Mutating an antibody Fv against a ubiquitin Mut7-C domain-containing protein

The target, a ubiquitin Mut7-C domain-containing protein from Bacillota (possibly just one domain of it): MKVEVRVFSGLESYIPGTTFGQIIPVPITEGLTGRELLTKLNIPEDKVHTFLVNGIHKDFAVILNDGDRVSLFPAVAGG

The starting binder, an antibody Fv: VH: EVQLVESGGGLVQPGGSLRLSCAASGYTISSYFMHWVRQAPGKGLEWVGYNQLRLDITNYNEKFKGRFTISSDKSKNTAYLQMNSLRAEDTAVYYCSRQAGNKWFDYWGQGTLVTVSS VL: DIQMTQSPSSLSASVGDRVTITCRASQAIEILLAWYQQKPGKAPKLLIYSASSLETGVPSRFSGSGSGTDFTLTISSLQPEDFATYYCQELLSTEYTFGQGTKVEIK

In silico complex, binder last:
């Protein structure tokens, strides 16, 4: 099972060598949550402002399925 | 300075196996994607696959899945391409290349030649 | 799967000529395209990344343009050291597909 992950706008620093919007096929096990995916990617949860699964904003507790498209956008600093 | 040096190429008979090495210096391979790309004599470039060691992510060109295995050894700062069940059409120069942000394949090794012949 | 088609497959040109090589993707790849130069017996060398950004140390006579599906590499005034084979590569999909190459030969 795999999900397709794209990181944007500075989250690339947690996955050195990736470019904005590049598709990264990440292996997952049955029942893996969005939160657990972030742990696997070494991306701090508090750095992710927008978590999209198949284009739809989801809670980090969502269970991911084979072939899901996950997009991650950073927290915006400041006010 | 970043350097990549491939080794382990040579003459092998069909059905045989070889392990290629890509020794890296000037950076730590475990944090970056390391790709393998091959080029048959007189032909174009063909992507083989990559490993990202820290994330435990490996991805292959479907053409090679099951016969080729990509791995890395952090302690030796070295990536490996294990090739099994070799065929004549696998004859090629094999390169490793680092993927580095939006500059992608910015460093390449010199290549190592694999010849599969009876 | 993304197919990358280069045109022409080969060309002959004289020093000083303007050379244009095209690359077409079978589906939109945004600006996630690289161009490489390869001389005989050598590893490929990155020329252009993100469709139009010039890699450090690459002469300014090289330029890239395009987005989506149609991309162009241009050499404004061909030099003797530019006779080589040129490859495009898509950088969006999980297959990282190269074009088939364009050989630039001296006339």
């Amino acid at each position: 099972m795999k999900v397709e992950v794209r990181v944007f706008s500075g989250l690339e620093s947690y996955i050195p060598g990736t470019t904005f919007g590049q598709i990264i096929p990440v292996p997952i096990t049955e029942g893996l949550t969005g939160r657990e995916l972030l742990t696997k990617l070494n991306i701090p949860e508090d750095k992710v402002h927008t978590f999209l699964v198949n284009g739809i904003h989801k809670d980090f507790a969502v269970i991911l399925n084979d072939g899901d498209r996950v997009s991650l956008f950073p927290a915006v600093a400041g006010g | 300075e970043v350097q990549l040096v491939e080794s382990g190429g040579g003459l092998v008979q069909p059905g045989g196996s070889l392990r290629l090495s890509c020794a890296a210096s000037g950076y730590t391979i475990s944090s970056y994607f390391m790709h393998w790309v091959r080029q048959a004599p007189g032909k174009g470039l063909e992507w083989v696959g990559y490993n990202q060691l820290r994330l435990d992510i490996t991805n292959y060109n479907e053409k090679f899945k099951g016969r080729f295995t990509i791995s890395s050894d952090k302690s030796k700062n070295t990536a490996y391409l294990q090739m099994n069940s070799l065929r004549a059409e696998d004859t090629a120069v094999y390169y490793c290349s680092r993927q580095a942000g939006n500059k992608w394949f910015d460093y390449w090794g010199q290549g190592t030649l694999v010849t599969v012949s009876s | 799967d993304i197919q990358m088609t280069q045109s022409p497959s080969s060309l002959s040109a004289s020093v000083g000529d303007r050379v244009t090589i095209t690359c077409r993707a079978s589906q939109a790849i945004e600006i996630l395209l690289a161009w490489y130069q390869q001389k005989p017996g050598k590893a490929p060398k990155l020329l252009i990344y993100s469709a139009s950004s010039l890699e450090t140390g690459v002469p300014s006579r090289f330029s890239g343009s395009g987005s989506g599906t149609d991309f162009t590499l241009t050499i404004s005034s061909l030099q003797p050291e530019d006779f080589a084979t040129y490859y495009c590569q898509e950088l969006l999909s999980t297959e990282y597909t190269f074009g088939q190459g364009t050989k630039v030969e001296i006339k």

The site centres on a target loop from Ile15 to Ile23 and the strand that continues through Ile24 and Pro25. Around it lie Lys2 and Arg6 on a strand, Tyr14, Lys40 and Leu41 in helices, and Asn42 in a loop. Binder residues are marked heavy or light and numbered sequentially along each chain; all others belong to the target.

Every structure and every effect on binding here is computed, and none is measured. Each variant is made from, and compared with, the best design so far, called the incumbent.

1. If heavy Gln99Phe and heavy Trp104Gly went into the binder, would the modelled complex be more or less stable? Result: Less stable. In CDR-H3, heavy Gln99 hydrogen-bonds to the target's Gly17 backbone and to Gln22, while heavy Trp104 rests on Thr19. Phenylalanine cannot make those bonds, and glycine has no side chain to replace the ring. The variant has no reliable docking, and either mutation could be responsible.

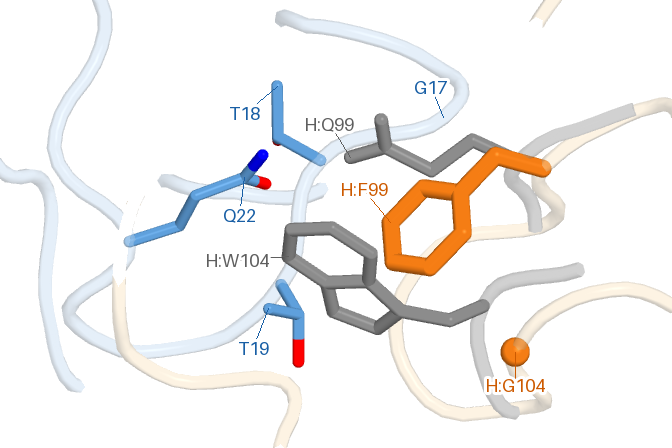
Heavy Gln99Phe and Trp104Gly near Gly17, Thr19 and Gln22, with old side chains in gray, new ones in orange and target residues in blue. Here and below, any dashes link polar atoms that lie close in one sampled model; the description keeps to bonds found in a majority of the models.

2. Weaker or stronger in the prediction: the binder with heavy Gln99Tyr and light Leu92Arg? Result: Weaker. Light Leu92, in CDR-L3, lies against the target's Ile23, and their backbones share a hydrogen bond. Arginine brings charge to this nonpolar contact, while tyrosine is probably too bulky to reproduce the bonds of heavy Gln99. No dependable pose emerges to separate the effects.

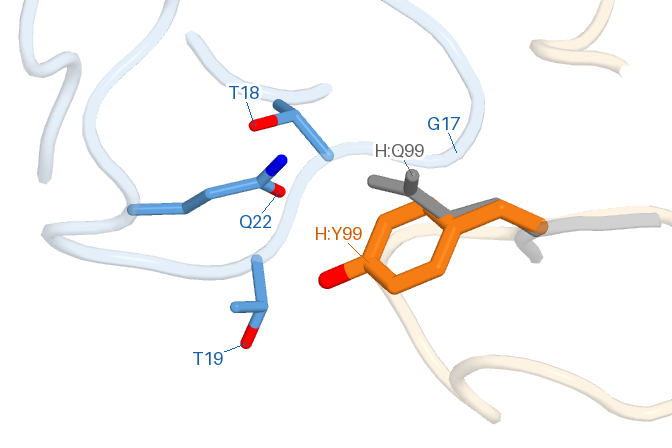
Heavy Gln99Tyr near Gly17 and Gln22, with the variant laid onto the earlier design's pose.

3. Do heavy Ser31Ile and heavy Phe33Tyr reduce the binder's predicted affinity? Result: No, they leave it about as it is. In CDR-H1, isoleucine settles against the target's Pro16, which serine only grazes. The tyrosine keeps Gly17 and hydrogen-bonds to Thr18, but gives up phenylalanine's nonpolar contacts with Ile15 and Ile24. Heavy Gly101 also gains a backbone hydrogen bond to Thr19. Gains and losses seem to cancel, and the incumbent stays.

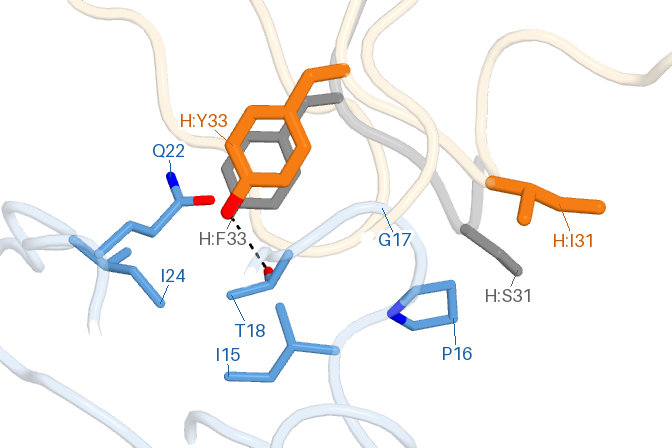
Heavy Phe33Tyr and Ser31Ile beside Ile15, Pro16, Thr18 and Ile24.

4. Suppose heavy Asn59Asp and light Leu32Ile were introduced. What would happen to binding? Result: It is predicted to weaken. Heavy Asn59 in CDR-H2 touches the target's Pro25, and light Leu32 in CDR-L1 touches Phe20. Aspartate adds a charge beside a nonpolar ring, and isoleucine branches closer to the backbone than leucine. Either could spoil the fit, but the variant's placement is too uncertain to tell.

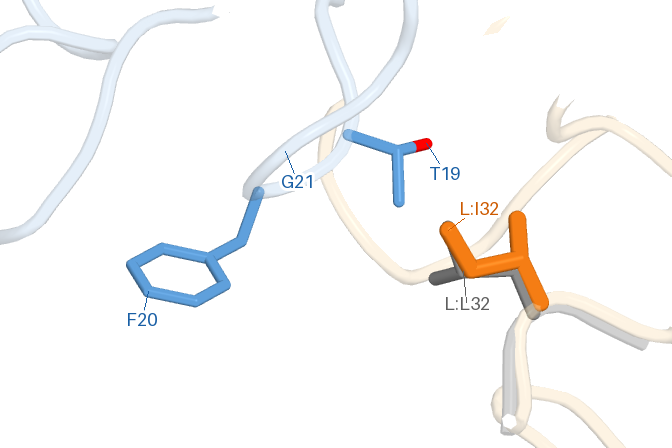
Light Leu32Ile near Thr19, Phe20 and Gly21.

5. Predict the outcome of heavy Trp104Gly alone on complex formation. Result: Complex formation is predicted to be disfavoured. This mutation is enough to leave the binder without a trustworthy pose, so variant 1 says little about heavy Gln99Phe. The tryptophan probably matters through its contact with the target's Thr19, and it may also brace CDR-H3, which glycine would make more flexible.

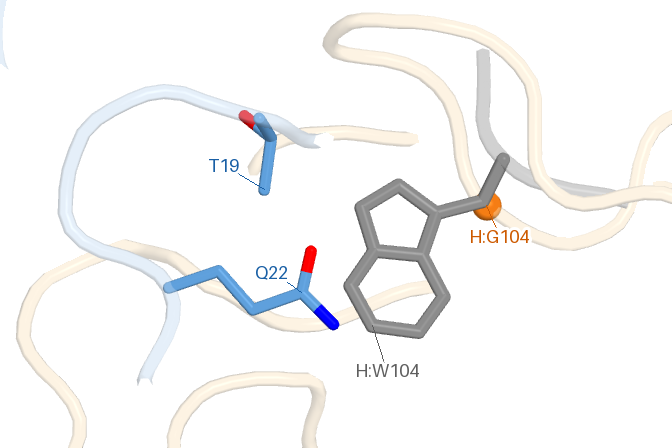
Heavy Trp104Gly near Thr19 and Gln22.

6. With heavy Tyr32Thr and heavy Asn59Tyr, would the modelled complex be more or less stable? Result: Less stable. Heavy Tyr32 in CDR-H1 leans on the target's Pro16, and heavy Asn59 on Pro25. One side chain shrinks and the other grows, and the docking becomes uncertain. Crowding at Pro25 is plausible, but neither mutation is isolated.

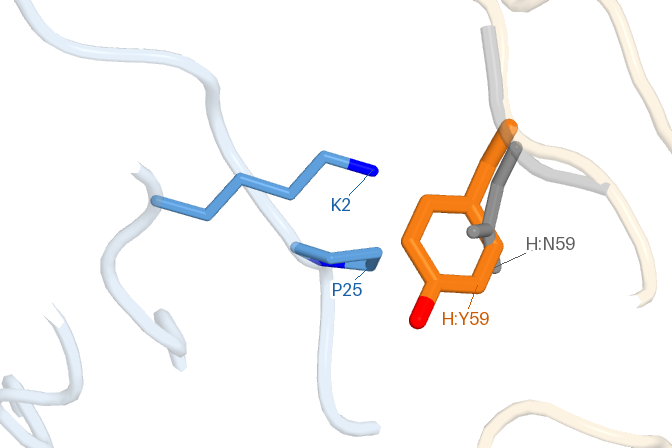
Heavy Asn59Tyr near Lys2 and Pro25, with the variant laid onto the earlier design's pose.

7. Is the binder with heavy Arg54Glu and light Leu91Asn expected to bind more weakly or more strongly? Result: More weakly. Heavy Arg54 in CDR-H2 donates a hydrogen bond to the backbone of the target's Tyr14, which glutamate cannot do. Light Leu91 only brushes Gln22, so a polar replacement might act more on the shape of CDR-L3. With no reliable pose, both explanations remain guesses.

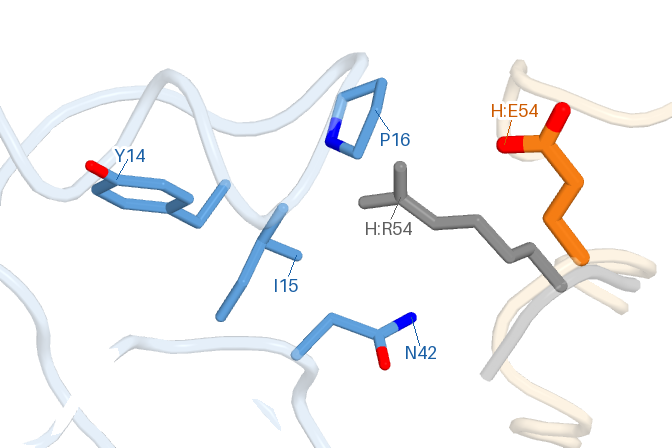
Heavy Arg54Glu near Tyr14, Pro16 and Asn42.

8. Do light Leu91Phe and light Leu92Met reduce predicted affinity? Result: Yes, they reduce it. Both side chains stay hydrophobic, yet the binder no longer docks convincingly. Shape may matter here as well as chemistry: a larger ring or a more flexible neighbour could disturb the way light Leu92 meets the target's Ile23.

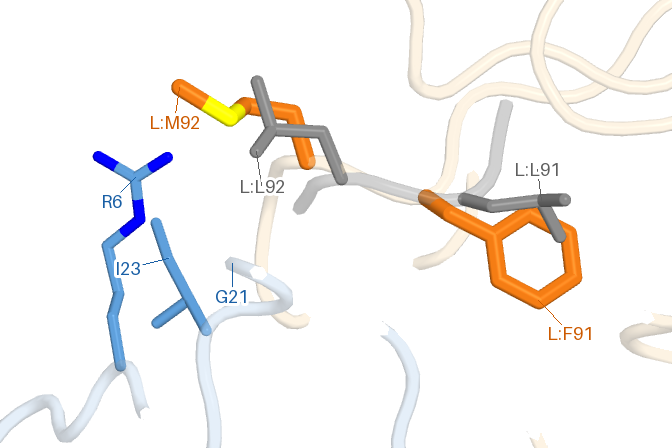
Light Leu92Met and Leu91Phe near Arg6, Gly21 and Ile23.

9. Suppose heavy Asp56Phe were introduced. What would happen to binding? Result: It is expected to weaken. This CDR-H2 aspartate hardly reaches the target's Pro27, yet its replacement leaves the pose in doubt. The contacts do not explain this; aspartate may help the loop hold its turn.

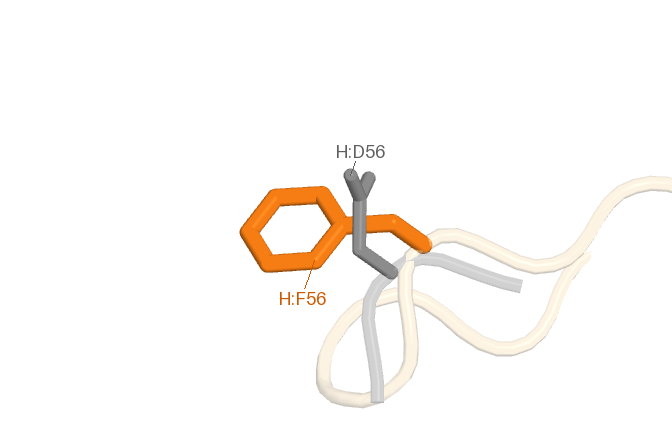
Heavy Asp56Phe, with no target residue close enough to be drawn.

10. Predict the outcome of heavy Asn59Asp with light Leu91Val. Result: Complex formation is predicted to be disfavoured. The charge again lands where asparagine meets the target's Pro25, while valine shortens a side chain that skims Gln22. No settled pose appears. Both mutated positions have featured in other losing pairs, so neither can be singled out.

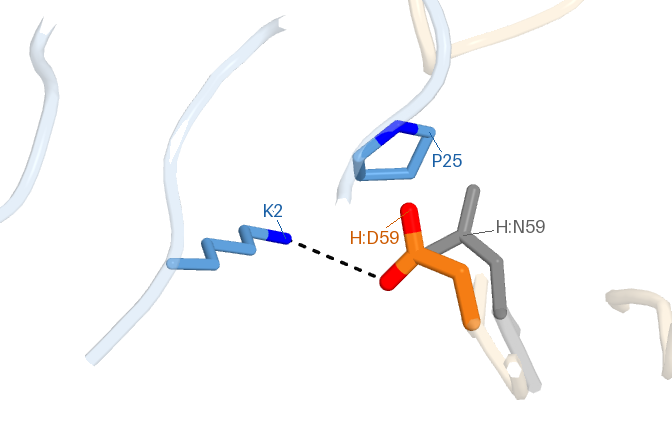
Heavy Asn59Asp near Lys2 and Pro25.

11. If light Thr94Leu and light Tyr96Gln went in, would the modelled complex be more or less stable? Result: Much more stable, and this becomes the incumbent. In CDR-L3, leucine keeps threonine's contacts with the target's Ile23 and Pro25. Glutamine only grazes Gln22, which tyrosine both touches and hydrogen-bonds. Heavy Ile57 gains Pro25, while heavy Phe33 loses Ile15. These contacts do not readily explain so large a gain; perhaps removing the ring lets the target seat better.

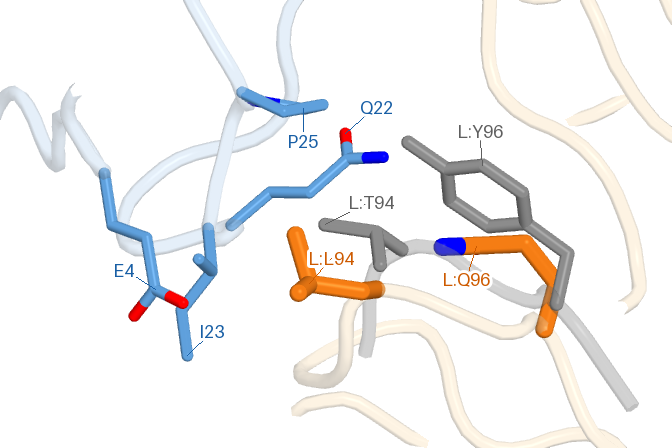
Light Thr94Leu and Tyr96Gln beside Gln22, Ile23 and Pro25.

12. Weaker or stronger in the prediction: the binder with heavy Arg54Tyr and light Leu94Thr? Result: Stronger, giving a new incumbent that retains light Gln96. Tyrosine trades arginine's bond to the target's Tyr14 backbone for contact with Pro16, and aromatic rings generally suit proline. The restored threonine keeps Pro25 but not Ile23. Heavy Phe33 regains Ile15, heavy Ile57 moves from Pro25 to Ile24, and heavy Asn59 hydrogen-bonds to the Pro25 backbone. The credit cannot be divided, but the previous gain evidently survives without light Leu94.

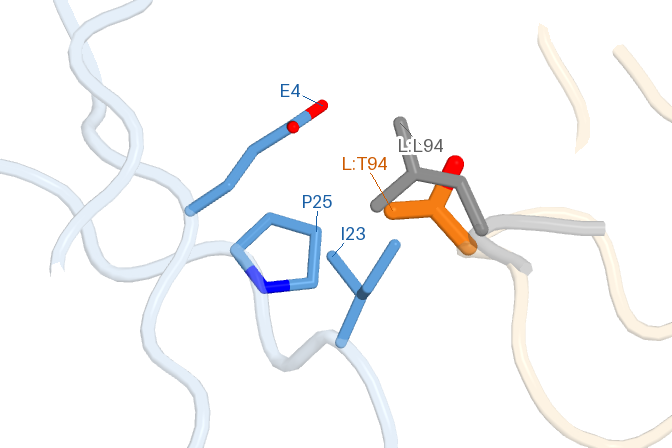
Light Leu94Thr beside Ile23 and Pro25.

13. Does light Leu92Asp reduce predicted affinity? Result: Yes, it reduces it sharply. Aspartate makes only marginal contact with the target's Ile23, and the hydrogen bond between their backbones disappears, as does the bond from heavy Asn59 to Pro25. Leucine's snug nonpolar fit probably holds the backbones together, which would also agree with the losses in the pairs carrying arginine or methionine here.

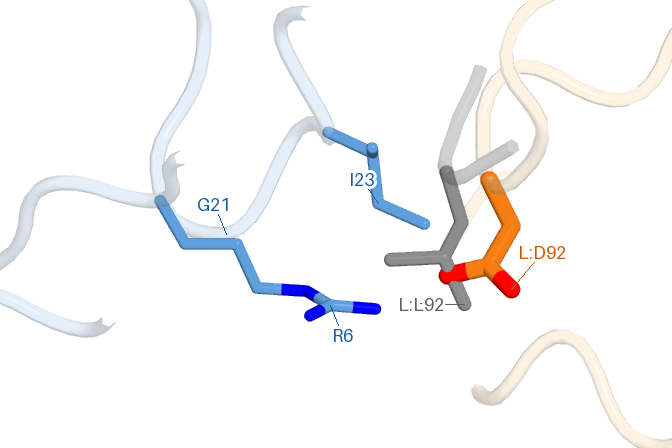
Light Leu92Asp near Arg6, Gly21 and Ile23.

14. Suppose heavy Tyr32Arg and heavy Leu55Glu were introduced. What would happen to binding? Result: It is predicted to weaken greatly. In the incumbent, heavy Tyr32 only skims the target's Pro16 and Gly17, whereas heavy Leu55 in CDR-H2 nestles against Ile15 and Leu41. Burying a carboxylate in that hydrophobic patch is the likelier cost, but the pose is unreliable and the arginine may contribute.

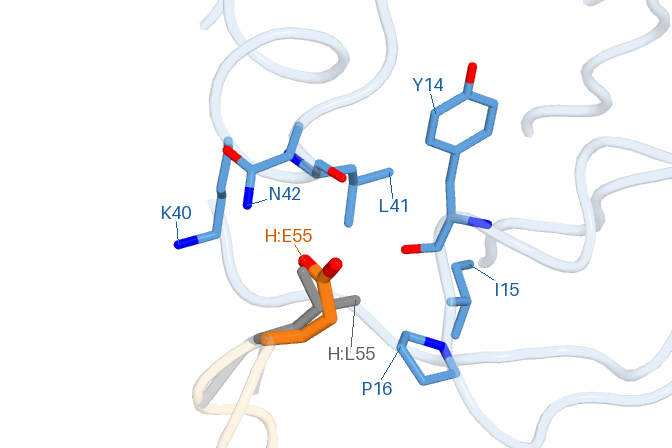
Heavy Leu55Glu near Ile15 and Leu41, with the variant laid onto the earlier design's pose.

15. Predict the outcome of heavy Tyr32Ala on complex formation. Result: Complex formation is predicted to be favoured, and the variant becomes the incumbent. Alanine grazes the target's Pro16 and Gly17 just as tyrosine does, so the contacts do not account for the gain. A small side chain may give the neighbouring loops room to settle.

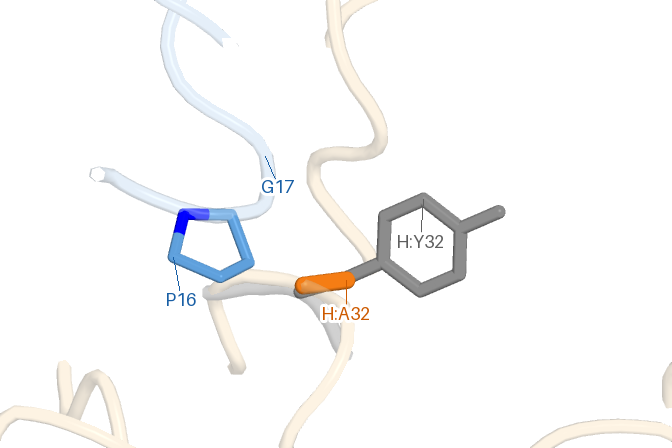
Heavy Tyr32Ala beside Pro16 and Gly17.

16. With heavy Ala32Tyr and heavy Gln99Met, would the modelled complex be more or less stable? Result: Far less stable, with no credible docking. Restoring tyrosine merely recreates variant 12, which docks, so the lost pose points to methionine. It is close to glutamine in size but lacks the amide that bonds to the target's Gly17 backbone and Gln22. The aromatic replacements tried earlier lack it too, suggesting that these bonds are what matters.

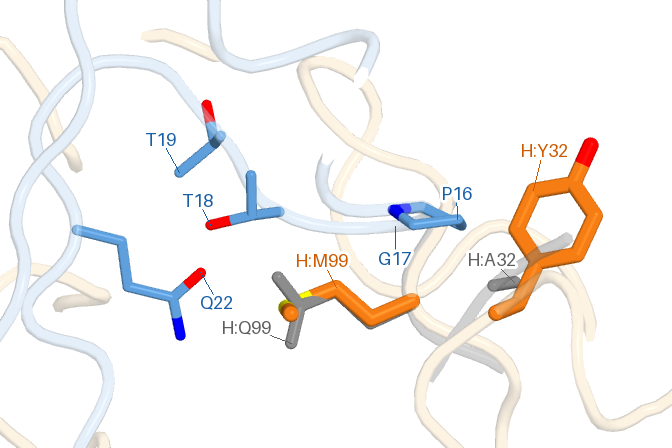
Heavy Gln99Met and Ala32Tyr near Pro16, Gly17 and Gln22.

17. Weaker or stronger in the prediction: the binder with heavy Tyr50Asp? Result: Much weaker. This CDR-H2 tyrosine only brushes the target's Ile24 and Pro25, and aspartate makes no lasting contact. The effects spread: heavy Phe33 loses Ile24, heavy Gln52 loses its hydrogen bond to the Pro16 backbone, and heavy Tyr54 loses one to Asn42. Heavy Ile57 gains Pro27, which does not compensate. The ring probably supports its neighbours.

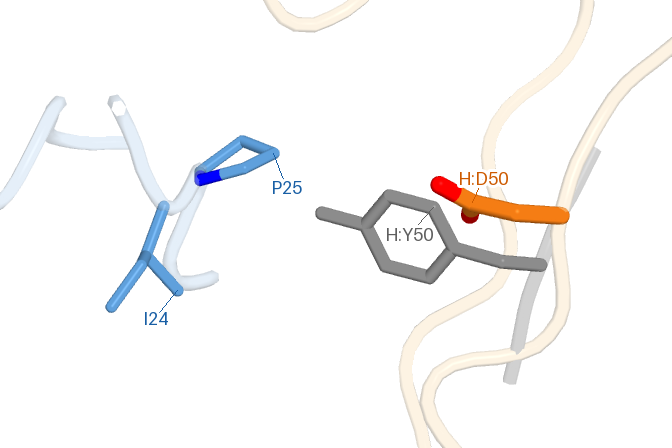
Heavy Tyr50Asp near Ile24 and Pro25.

18. Do heavy Asn59Leu and light Ser93Asp reduce predicted affinity? Result: Yes, they reduce it. Leucine still touches the target's Pro25 but cannot make asparagine's hydrogen bonds to Lys2 and the Pro25 backbone. In CDR-L3, aspartate grazes Ile23 as serine does. Light Thr94 gains Ile23, while heavy Ile57 loses Ile24. The missing bonds are a plausible cause, though the added charge may share the blame.

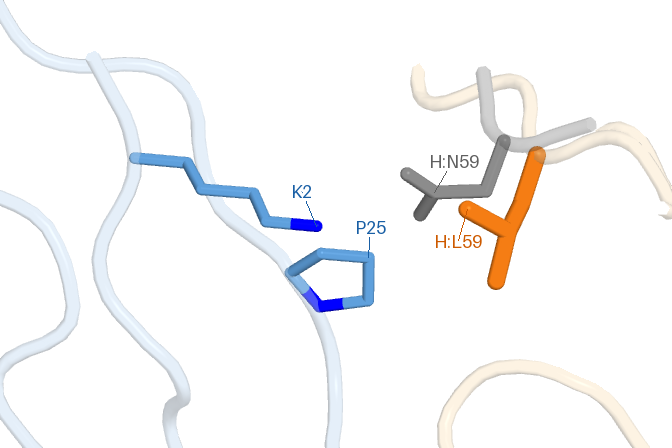
Heavy Asn59Leu near Lys2 and Pro25.

The best design overall is variant 15, which carries heavy Tyr32Ala, heavy Arg54Tyr and light Tyr96Gln. It is predicted to bind far better than the starting design, with a confidently modelled interface.

Its sequence: VH: EVQLVESGGGLVQPGGSLRLSCAASGYTISSAFMHWVRQAPGKGLEWVGYNQLYLDITNYNEKFKGRFTISSDKSKNTAYLQMNSLRAEDTAVYYCSRQAGNKWFDYWGQGTLVTVSS VL: DIQMTQSPSSLSASVGDRVTITCRASQAIEILLAWYQQKPGKAPKLLIYSASSLETGVPSRFSGSGSGTDFTLTISSLQPEDFATYYCQELLSTEQTFGQGTKVEIK

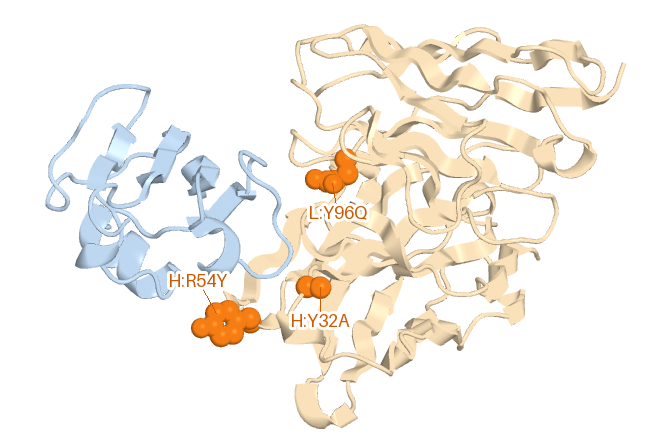
The whole final complex, with the target in pale blue, the binder in pale orange and side chains that differ from the start as orange spheres.

What does this target want from a binder? The predictions favour nonpolar side chains on its hydrophobic patches: heavy Phe33 across Ile15 to Thr18 and Ile24, heavy Leu55 on Ile15 and Leu41, heavy Ile57 on Ile24, and light Leu92 on Ile23. Heavy Trp104 covers Thr19, light Thr94 meets Pro25, and heavy Tyr54 both rests on Pro16 and bonds to Asn42.

They also favour neutral amides that reach the target's exposed backbone: heavy Gln99 at Gly17, heavy Gln52 at Pro16 and heavy Asn59 at Pro25. Heavy Gly101 and light Leu92 add backbone-to-backbone bonds, and light Glu30 forms a salt bridge with Arg6, although its value is untested.

Alanine is preferred to tyrosine at heavy 32, and glutamine appears preferable at light 96, though it only enters as part of a pair. The predictions argue against removing the amide at heavy 99 or the ring at heavy 104, and against aspartate at light 92, heavy 50 or, less certainly, any acid at heavy 55. Slight contact is no guarantee that a position is free to change: heavy Tyr50 and heavy Asp56 hardly meet the target, yet the replacement tried at each weakens predicted binding.